The nanobody covered a largely acidic surface of thioredoxin from Ditylenchus dipsaci. Two helices supplied most of the carboxylates, with lysines along one edge, and a neighbouring loop and strand added amides and a further aspartate.

Target sequence: MVVLEPKDTDEFEKILKNASKSKQMVVVDFFATWCGPCRMMGPKFHKMAEQYAEMIFVKLDVEEHEELVGEYDVKVMPTFVFIKNNDQVEMIEGNNEADLRAALEKHHK

Starting nanobody: QVQLQESGGGLVQPGGSLRLSCAASGTVTLRKRAGWYRQAPGKERELVASISSGGYIIYAESVEGRFTISRDNVKNTLYLQMNSLKPEDTAMYYCRDNRSRSWGQGTQVTVSS

Folding the sequences together gives this model.
Amino acid sequence: MVVLEPKDTDEFEKILKNASKSKQMVVVDFFATWCGPCRMMGPKFHKMAEQYAEMIFVKLDVEEHEELVGEYDVKVMPTFVFIKNNDQVEMIEGNNEADLRAALEKHHK
Amino acid sequence: QVQLQESGGGLVQPGGSLRLSCAASGTVTLRKRAGWYRQAPGKERELVASISSGGYIIYAESVEGRFTISRDNVKNTLYLQMNSLKPEDTAMYYCRDNRSRSWGQGTQVTVSS
């Protein structure tokens, strides 16, 4: 599964709409290119997307997506948000790989 | 105790209408993405309608054209106007802001002849 990079809010909202129809979890990586912990987590996030192919993985550059940063109240980078049926069900702040993997396993299936 | 409070449910005949309201109590505000969800006995909770902070609206296919979500930011209230109600719409209805971590008690909608 490829990690999606919507270019704007309209594309992101389309991803959420389609995921809701197919009853798929959306996992969002809010990152910044200047963020060291984000660069460490990026490759791991891509591998997780391959491992959890039933979920939709999205990454959003916080400098390109200020509306969505405000929408989800992102304060720490990286922040990972899990969305099911347009409802935020998890938020993992920082480079907490263990917490991210636990959330993936909790919602797997 | 501060939480979202759903109201406006009731018993109606098929084809009828109801308007649900969701108000935040105390200092809690409906903020960013907010929406209506429903759960019938023995079924999973499902999305009915949602509205983003920027006004992006999504409806479940089963209610599109019949239900209308709206938000009054002055009154801090979310609404769901439900028209042309069907027995399949019978469920407990819940509202939620995407920053909320709990579900309210809900409001029951029952559509039967």

All structures and changes in binding described here were computational predictions, not experimental observations. Residues are numbered sequentially along each chain, without an antibody numbering scheme.

At the start, Arg33 in the binder's CDR1 formed salt bridges with target Glu13 and Glu71. In CDR2, Ser50, Ser53 and Tyr56 hydrogen-bonded to target Asn86, Glu71 and Asp10, respectively, and Ile58 rested on target Lys17. Arg96 in CDR3 paired with target Asp87. From the framework, Tyr37 and Leu47 met target Asn85, and Glu61 paired with target Lys21. Each mutant was made from, and compared with, the best design so far.

## Gly54Leu

Gly54Leu, in CDR2, was predicted to be advantageous and was carried forward. Glycine had only grazed target Glu67, whereas leucine lay against it. Even a glutamate offers nonpolar surface along its methylene groups, and covering some of this may explain the gain.

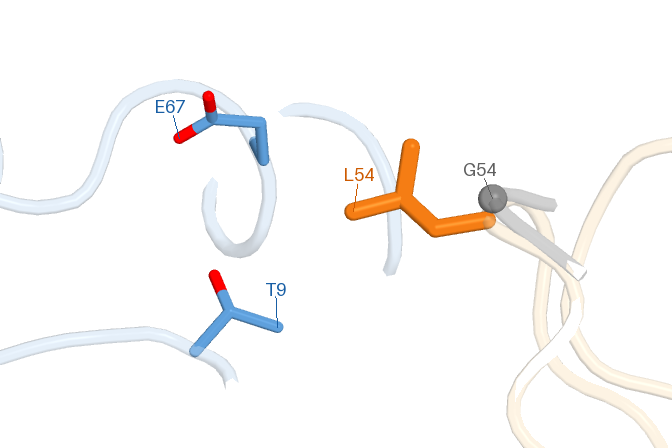
Gly54Leu near target Thr9 and Glu67, with the old residue in gray, the new side chain in orange and target residues in blue. The close-ups each come from a single predicted structure, whose polar contacts are dashed; some don't hold up in repeat predictions, and the text doesn't count them.

## Thr29Ser/Lys32His/Ser100Thr

The mutant Thr29Ser/Lys32His/Ser100Thr was predicted to be neutral and was not kept. In CDR1, Lys32 had hydrogen-bonded to the backbone of target Gly70, while histidine merely brushed Gly70, Glu71 and Asp73. Binder positions 29 and 100 made no lasting contact before or after. Binder Arg33 also lost its hydrogen bond to target Tyr72, and binder Tyr37 its packing against target Asp87, all at little apparent cost.

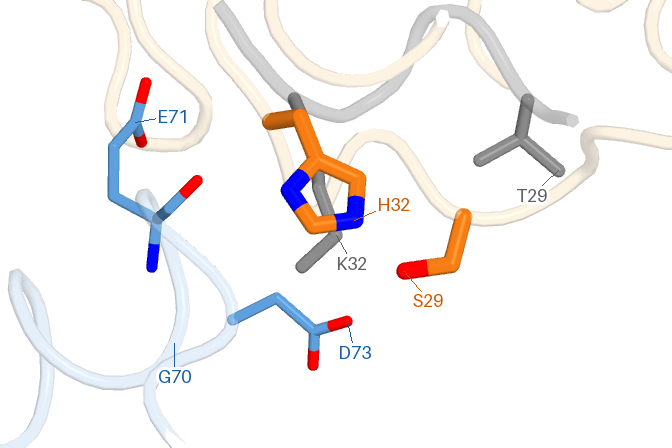
Lys32His and Thr29Ser, shown with target Gly70, Glu71 and Asp73.

## Arg33Asn

Arg33Asn was predicted to be severely damaging. This CDR1 arginine had joined target Glu13 and Glu71 through salt bridges and hydrogen-bonded to Tyr72. The mutant could not be placed reliably on the target, so its contacts were unknown, but a short, neutral amide was presumably unable to bridge two carboxylates.

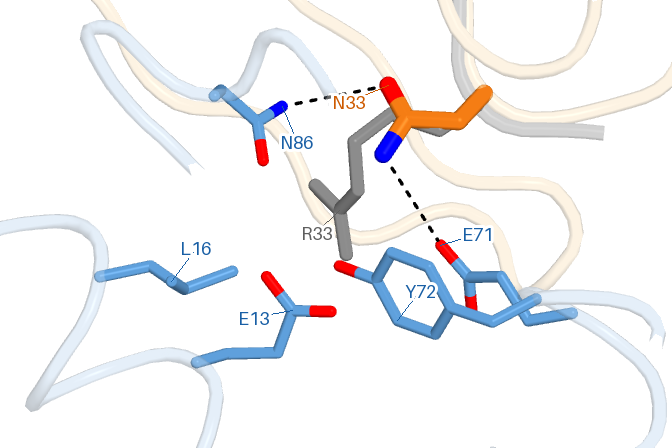
Arg33Asn with target Glu13, Glu71 and Tyr72.

## Leu54Pro

By the score, Leu54Pro was inferior, and leucine stayed. Proline still lay against target Glu67, but the adjacent binder Ser53 lost a hydrogen bond to target Glu71. The ring's restriction of the backbone may have disturbed the shape of CDR2, preserving one contact at a neighbour's expense.

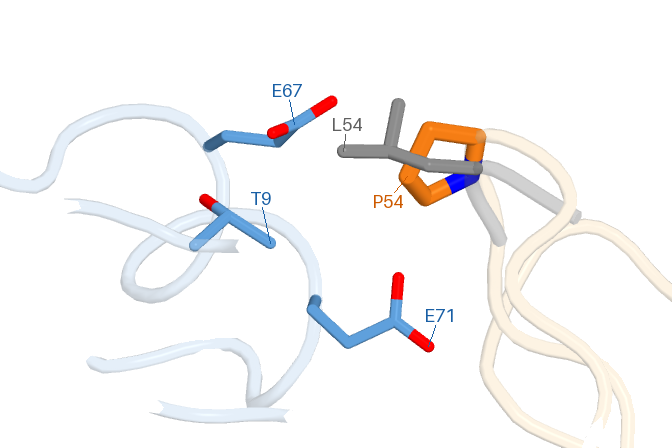
Leu54Pro with target Thr9, Glu67 and Glu71.

## Lys32His/Asn98Ser/Arg101Gly

Lys32His/Asn98Ser/Arg101Gly was predicted to be beneficial and became the best design so far. In CDR3, Asn98 had hydrogen-bonded to the backbone of target Glu71; serine bonded to target Asp87 instead, and binder Arg99 gained bonds to the backbone of target Gly70 and Glu71. Position 101 had no stable contact in either form. Histidine again gave up the lysine's bond to Gly70, and binder Tyr37 lost its packing against Asp87. The rearranged CDR3 bonds were a plausible source of the gain, although no single replacement could be credited.

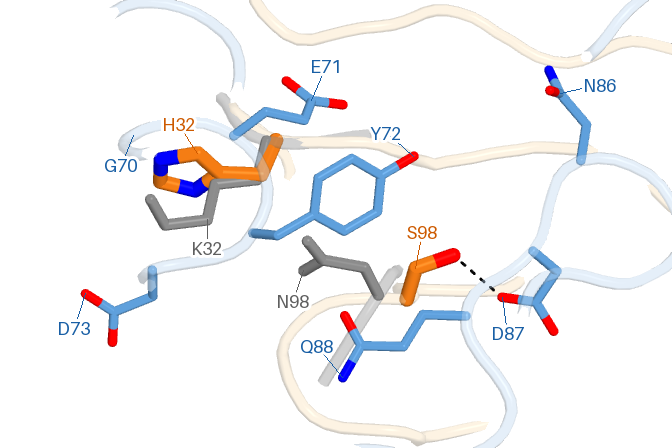
Lys32His and Asn98Ser with target Gly70, Glu71 and Asp87.

## Arg33Met

The replacement Arg33Met was predicted to be strongly deleterious. Methionine preserved the backbone hydrogen bond to target Glu71 and nestled against Tyr72 and Asn86, but the salt bridges to Glu13 and Glu71 and the hydrogen bond to Tyr72 disappeared. Together with the asparagine mutant, this suggested that neither polarity nor length could substitute for positive charge here.

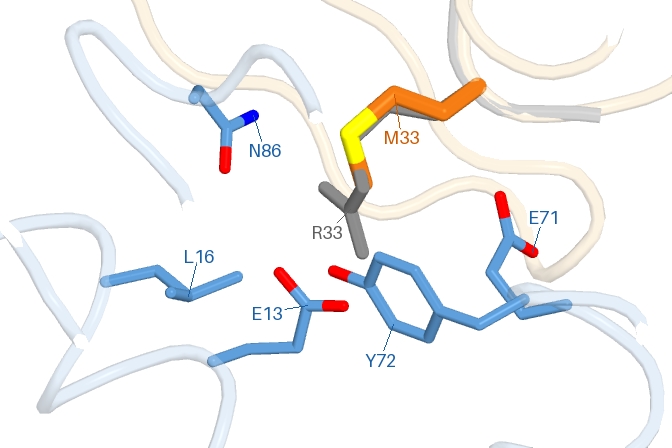
Arg33Met with target Glu13, Glu71, Tyr72 and Asn86.

## His32Gly/Leu54Gly/Ser98Gln

His32Gly/Leu54Gly/Ser98Gln was about level by the score and was not adopted. Gly32 lacked even the histidine's light contact, and Gly54 surrendered the packing against target Glu67. Gln98 exchanged the bond to target Asp87 for bonds to the backbone of Glu71 and Gln88, and lay against Tyr72 and Gln88. Binder Arg33 and Arg99 lost some contacts. Glutamine's longer reach may have offset these losses, but the effects were not separated.

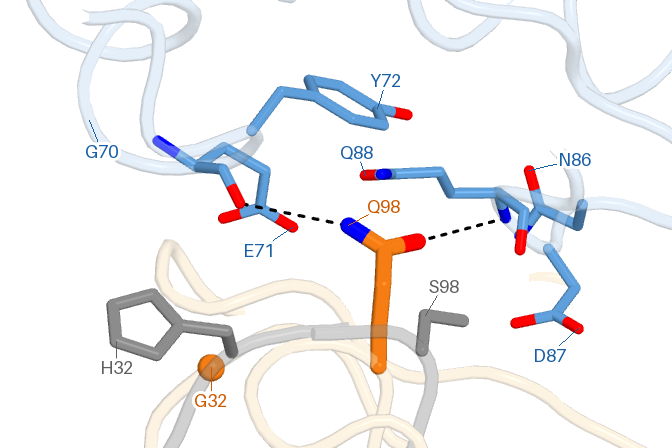
Ser98Gln and His32Gly with target Glu71, Tyr72, Asp87 and Gln88.

## Ser52Ala

Ser52Ala, in CDR2, was predicted to be tolerated, without a gain, and serine stayed. Both side chains only skimmed target Glu13 and Glu71, so the hydroxyl appeared to contribute little.

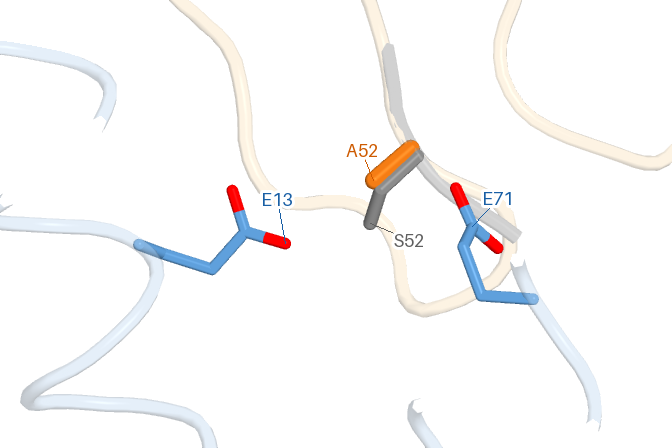
Ser52Ala beside target Glu13 and Glu71.

## Ser52Tyr

Ser52Tyr was far inferior by the score. Serine had sat lightly beside target Glu13 and Glu71, and with tyrosine no dependable binding arrangement emerged. Since alanine had been accepted, size was the likely problem: an aromatic ring could crowd the place where binder Arg33 met these glutamates.

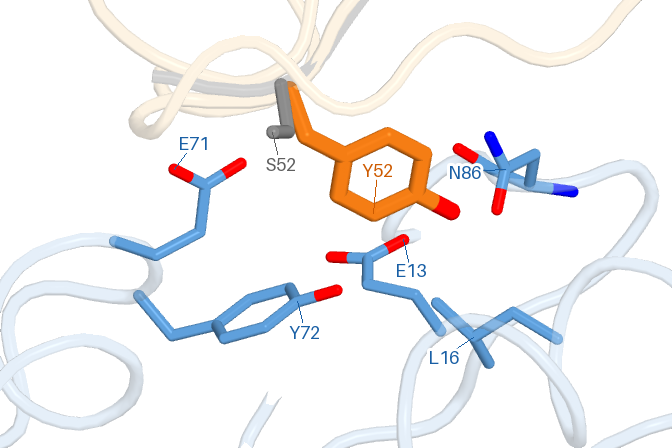
Ser52Tyr, laid onto the earlier design's pose, with target Glu13, Leu16, Glu71 and Tyr72.

## Arg96Met

In CDR3, Arg96Met was predicted to be highly damaging. Arginine had lain against target Asp87, formed a salt bridge with it and hydrogen-bonded to the backbone of Gln88. Methionine retained only the packing, which implied that the value of this position lay mainly in the charged, hydrogen-bonding guanidinium group.

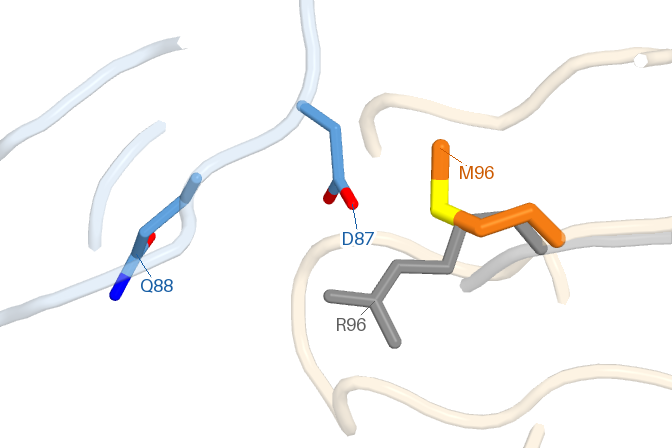
Arg96Met with target Asp87 and Gln88.

## Ser52Leu/Leu54Phe/Tyr56Lys

The CDR2 mutant Ser52Leu/Leu54Phe/Tyr56Lys was predicted to be strongly deleterious. Beforehand, binder Ser52 had grazed target Glu13 and Glu71, Leu54 had covered target Glu67, and Tyr56 had rested on target Thr9, Asp10 and Glu13. Afterwards the complex was too uncertain to assign contacts. Added bulk at position 52 or 54 and loss of the ring at 56 were all possible causes.

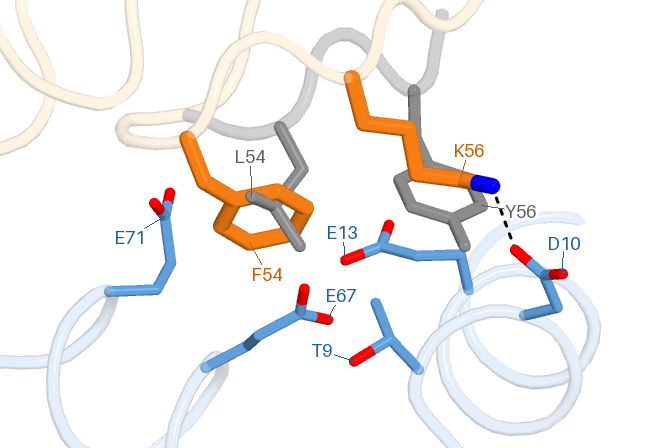
Tyr56Lys and Leu54Phe with target Thr9, Asp10, Glu13 and Glu67.

## Ser98Ala

Ser98Ala was inferior by the score. Removing the hydroxyl removed the hydrogen bond to target Asp87 and left only glancing contact with Asp87 and Gln88. Asparagine, serine and glutamine had each found a hydrogen-bonding partner from this position, so a polar side chain seemed to suit it.

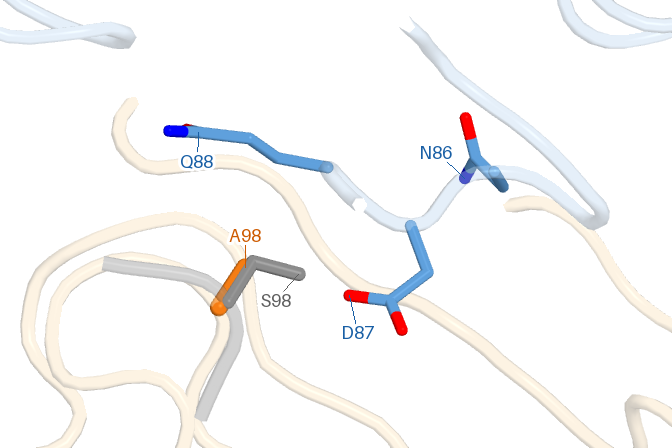
Ser98Ala with target Asn86, Asp87 and Gln88.

## Leu30Arg

Leu30Arg, in CDR1, was superior by the score and became the best design so far. Neither residue held a stable contact with the target. Elsewhere, binder Tyr37 and Leu47 gained packing against target Asn85 and Asn86, respectively, while binder Arg33 lost its salt bridge and packing with target Glu71 and its hydrogen bond to Tyr72. These shifts did not clearly explain the improvement; longer-range attraction to the acidic surface was one possibility.

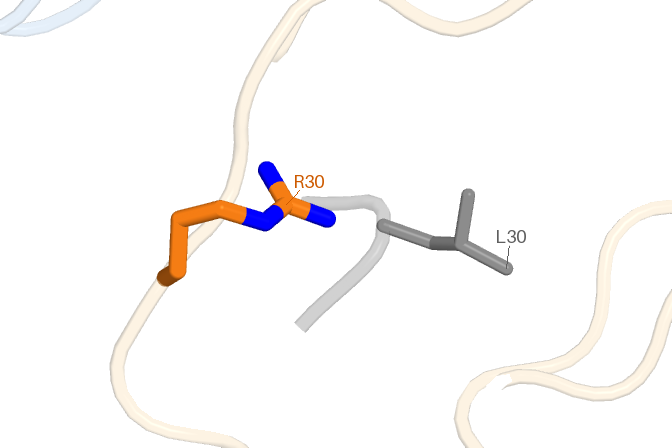
Leu30Arg, with the old binder laid onto the new pose and no target residue close enough to draw.

## Thr29Ser

On its own, Thr29Ser was predicted to be neutral and was not retained. This CDR1 position had no persistent target contact with or without threonine's methyl group.

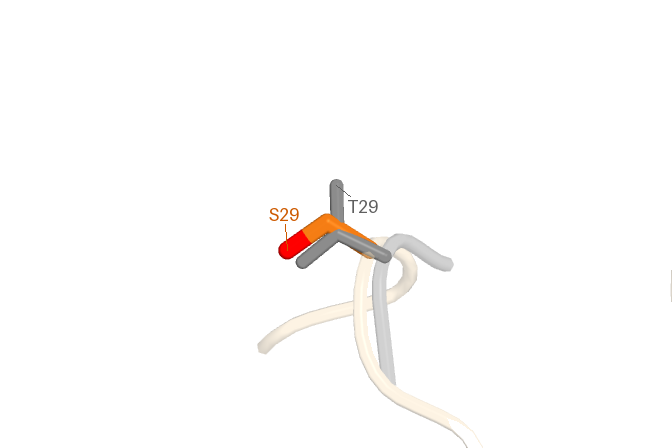
Thr29Ser, with no target residue near enough to show.

## Tyr56Gly

Tyr56Gly was predicted to be severely damaging. The tyrosine had spread across target Thr9, Asp10 and Glu13 and hydrogen-bonded to Asp10, and the mutant yielded no trustworthy model of the complex. Losing this broad contact with the helix was the probable cause, perhaps compounded by glycine's flexibility.

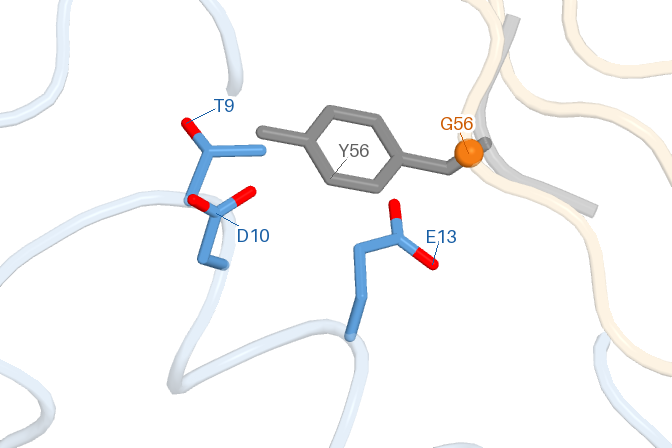
Tyr56Gly with target Thr9, Asp10 and Glu13.

## Ser100Thr

Ser100Thr, in CDR3, left the score about unchanged and was not kept. Neither side chain engaged the target consistently. Binder Arg30 gained packing against target Gly70 and a hydrogen bond to its backbone, showing that extra modelled contacts need not improve a design.

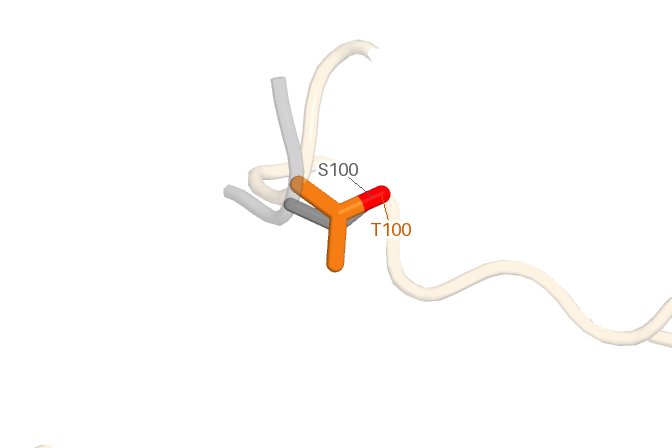
Ser100Thr, with no target residue close enough to draw.

## Ile57Thr

Ile57Thr was predicted to be tolerated but offered no advantage, so isoleucine stayed. Although it lay between the contacting CDR2 residues Tyr56 and Ile58, position 57 made no lasting target contact in either form, which probably explained its indifference to polarity.

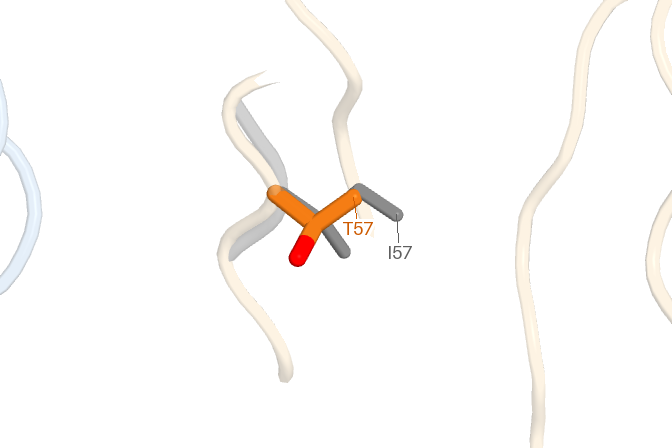
Ile57Thr, with no target residue near enough to appear.

## Tyr56Lys

By the score, Tyr56Lys was far inferior. The mutant could not be positioned with confidence, whereas tyrosine had covered target Thr9, Asp10 and Glu13. A positive charge might seem suited to those carboxylates, but the lysine and glycine results together suggested that this patch favored a flat ring bearing a hydrogen-bond donor.

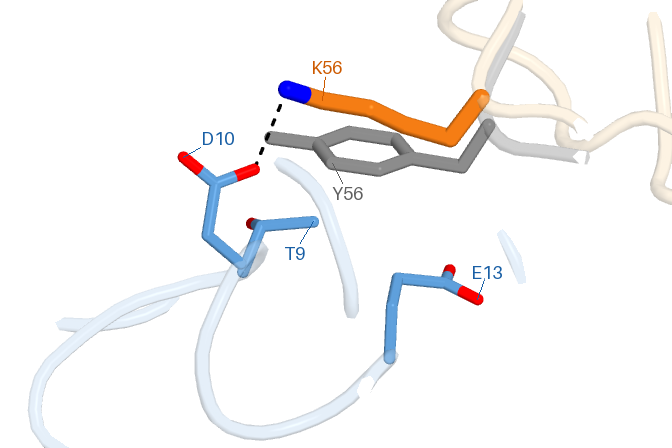
Tyr56Lys with target Thr9, Asp10 and Glu13.

## Val28Ile/Thr29Ser/Ile57Thr

Val28Ile/Thr29Ser/Ile57Thr was predicted to be neutral and was not adopted. None of these CDR1 and CDR2 positions engaged the target steadily before or after, in keeping with the single replacements at 29 and 57.

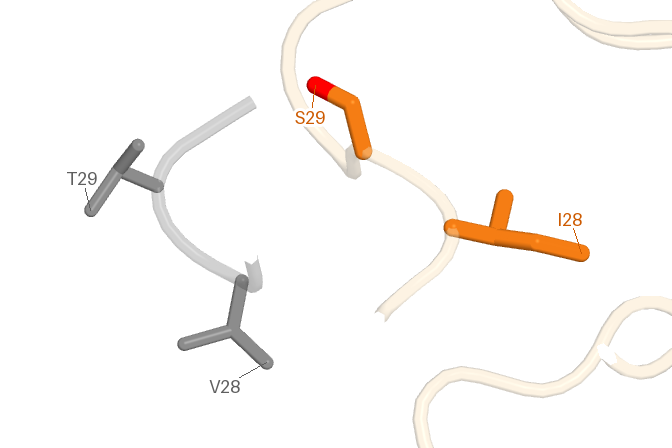
Val28Ile and Thr29Ser, with the old binder laid onto the new pose and no target residue close enough to draw.

## The resulting interface

The best design overall carried Leu30Arg/Lys32His/Gly54Leu/Asn98Ser/Arg101Gly. It was far superior to the starting nanobody by the score, and its interface was predicted with confidence.

Final nanobody: QVQLQESGGGLVQPGGSLRLSCAASGTVTRRHRAGWYRQAPGKERELVASISSLGYIIYAESVEGRFTISRDNVKNTLYLQMNSLKPEDTAMYYCRDSRSGSWGQGTQVTVSS

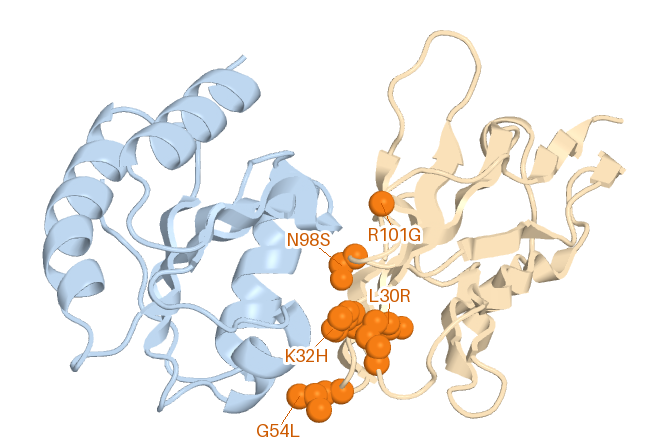
The whole final complex, with the target in pale blue, the binder in pale orange and the side chains that differ from the start as orange spheres.

The predictions favored a binder anchored by Arg33 paired with target Glu13, Arg96 paired with target Asp87, and Tyr56 laid across target Thr9, Asp10 and Glu13. Around these, they preferred leucine at 54 against target Glu67 and a hydrogen-bonding side chain at 98, although the serine's bond to Asp87 was not among the final design's main contacts. Arginine at 30 helped without a stable contact of its own.

The rest of the modelled interface was not tested by replacement. Binder Ser50 and Ser53 hydrogen-bonded to target Asn86 and Glu71, Tyr37 and Leu47 covered the target's Asn85 loop, and Ile58 lay against target Leu16 and Lys17. Binder Glu61 and Arg99 formed salt bridges with target Lys21 and Asp73, respectively.

Modest changes at binder positions 28, 29, 57 and 100 made little predicted difference, and position 52 accepted either serine or alanine. The predictions weighed against proline at 54 and alanine at 98, and most heavily against a bulky residue at 52, an uncharged substitute for Arg33 or Arg96, and the loss of Tyr56, even to a residue whose charge complemented the acidic surface.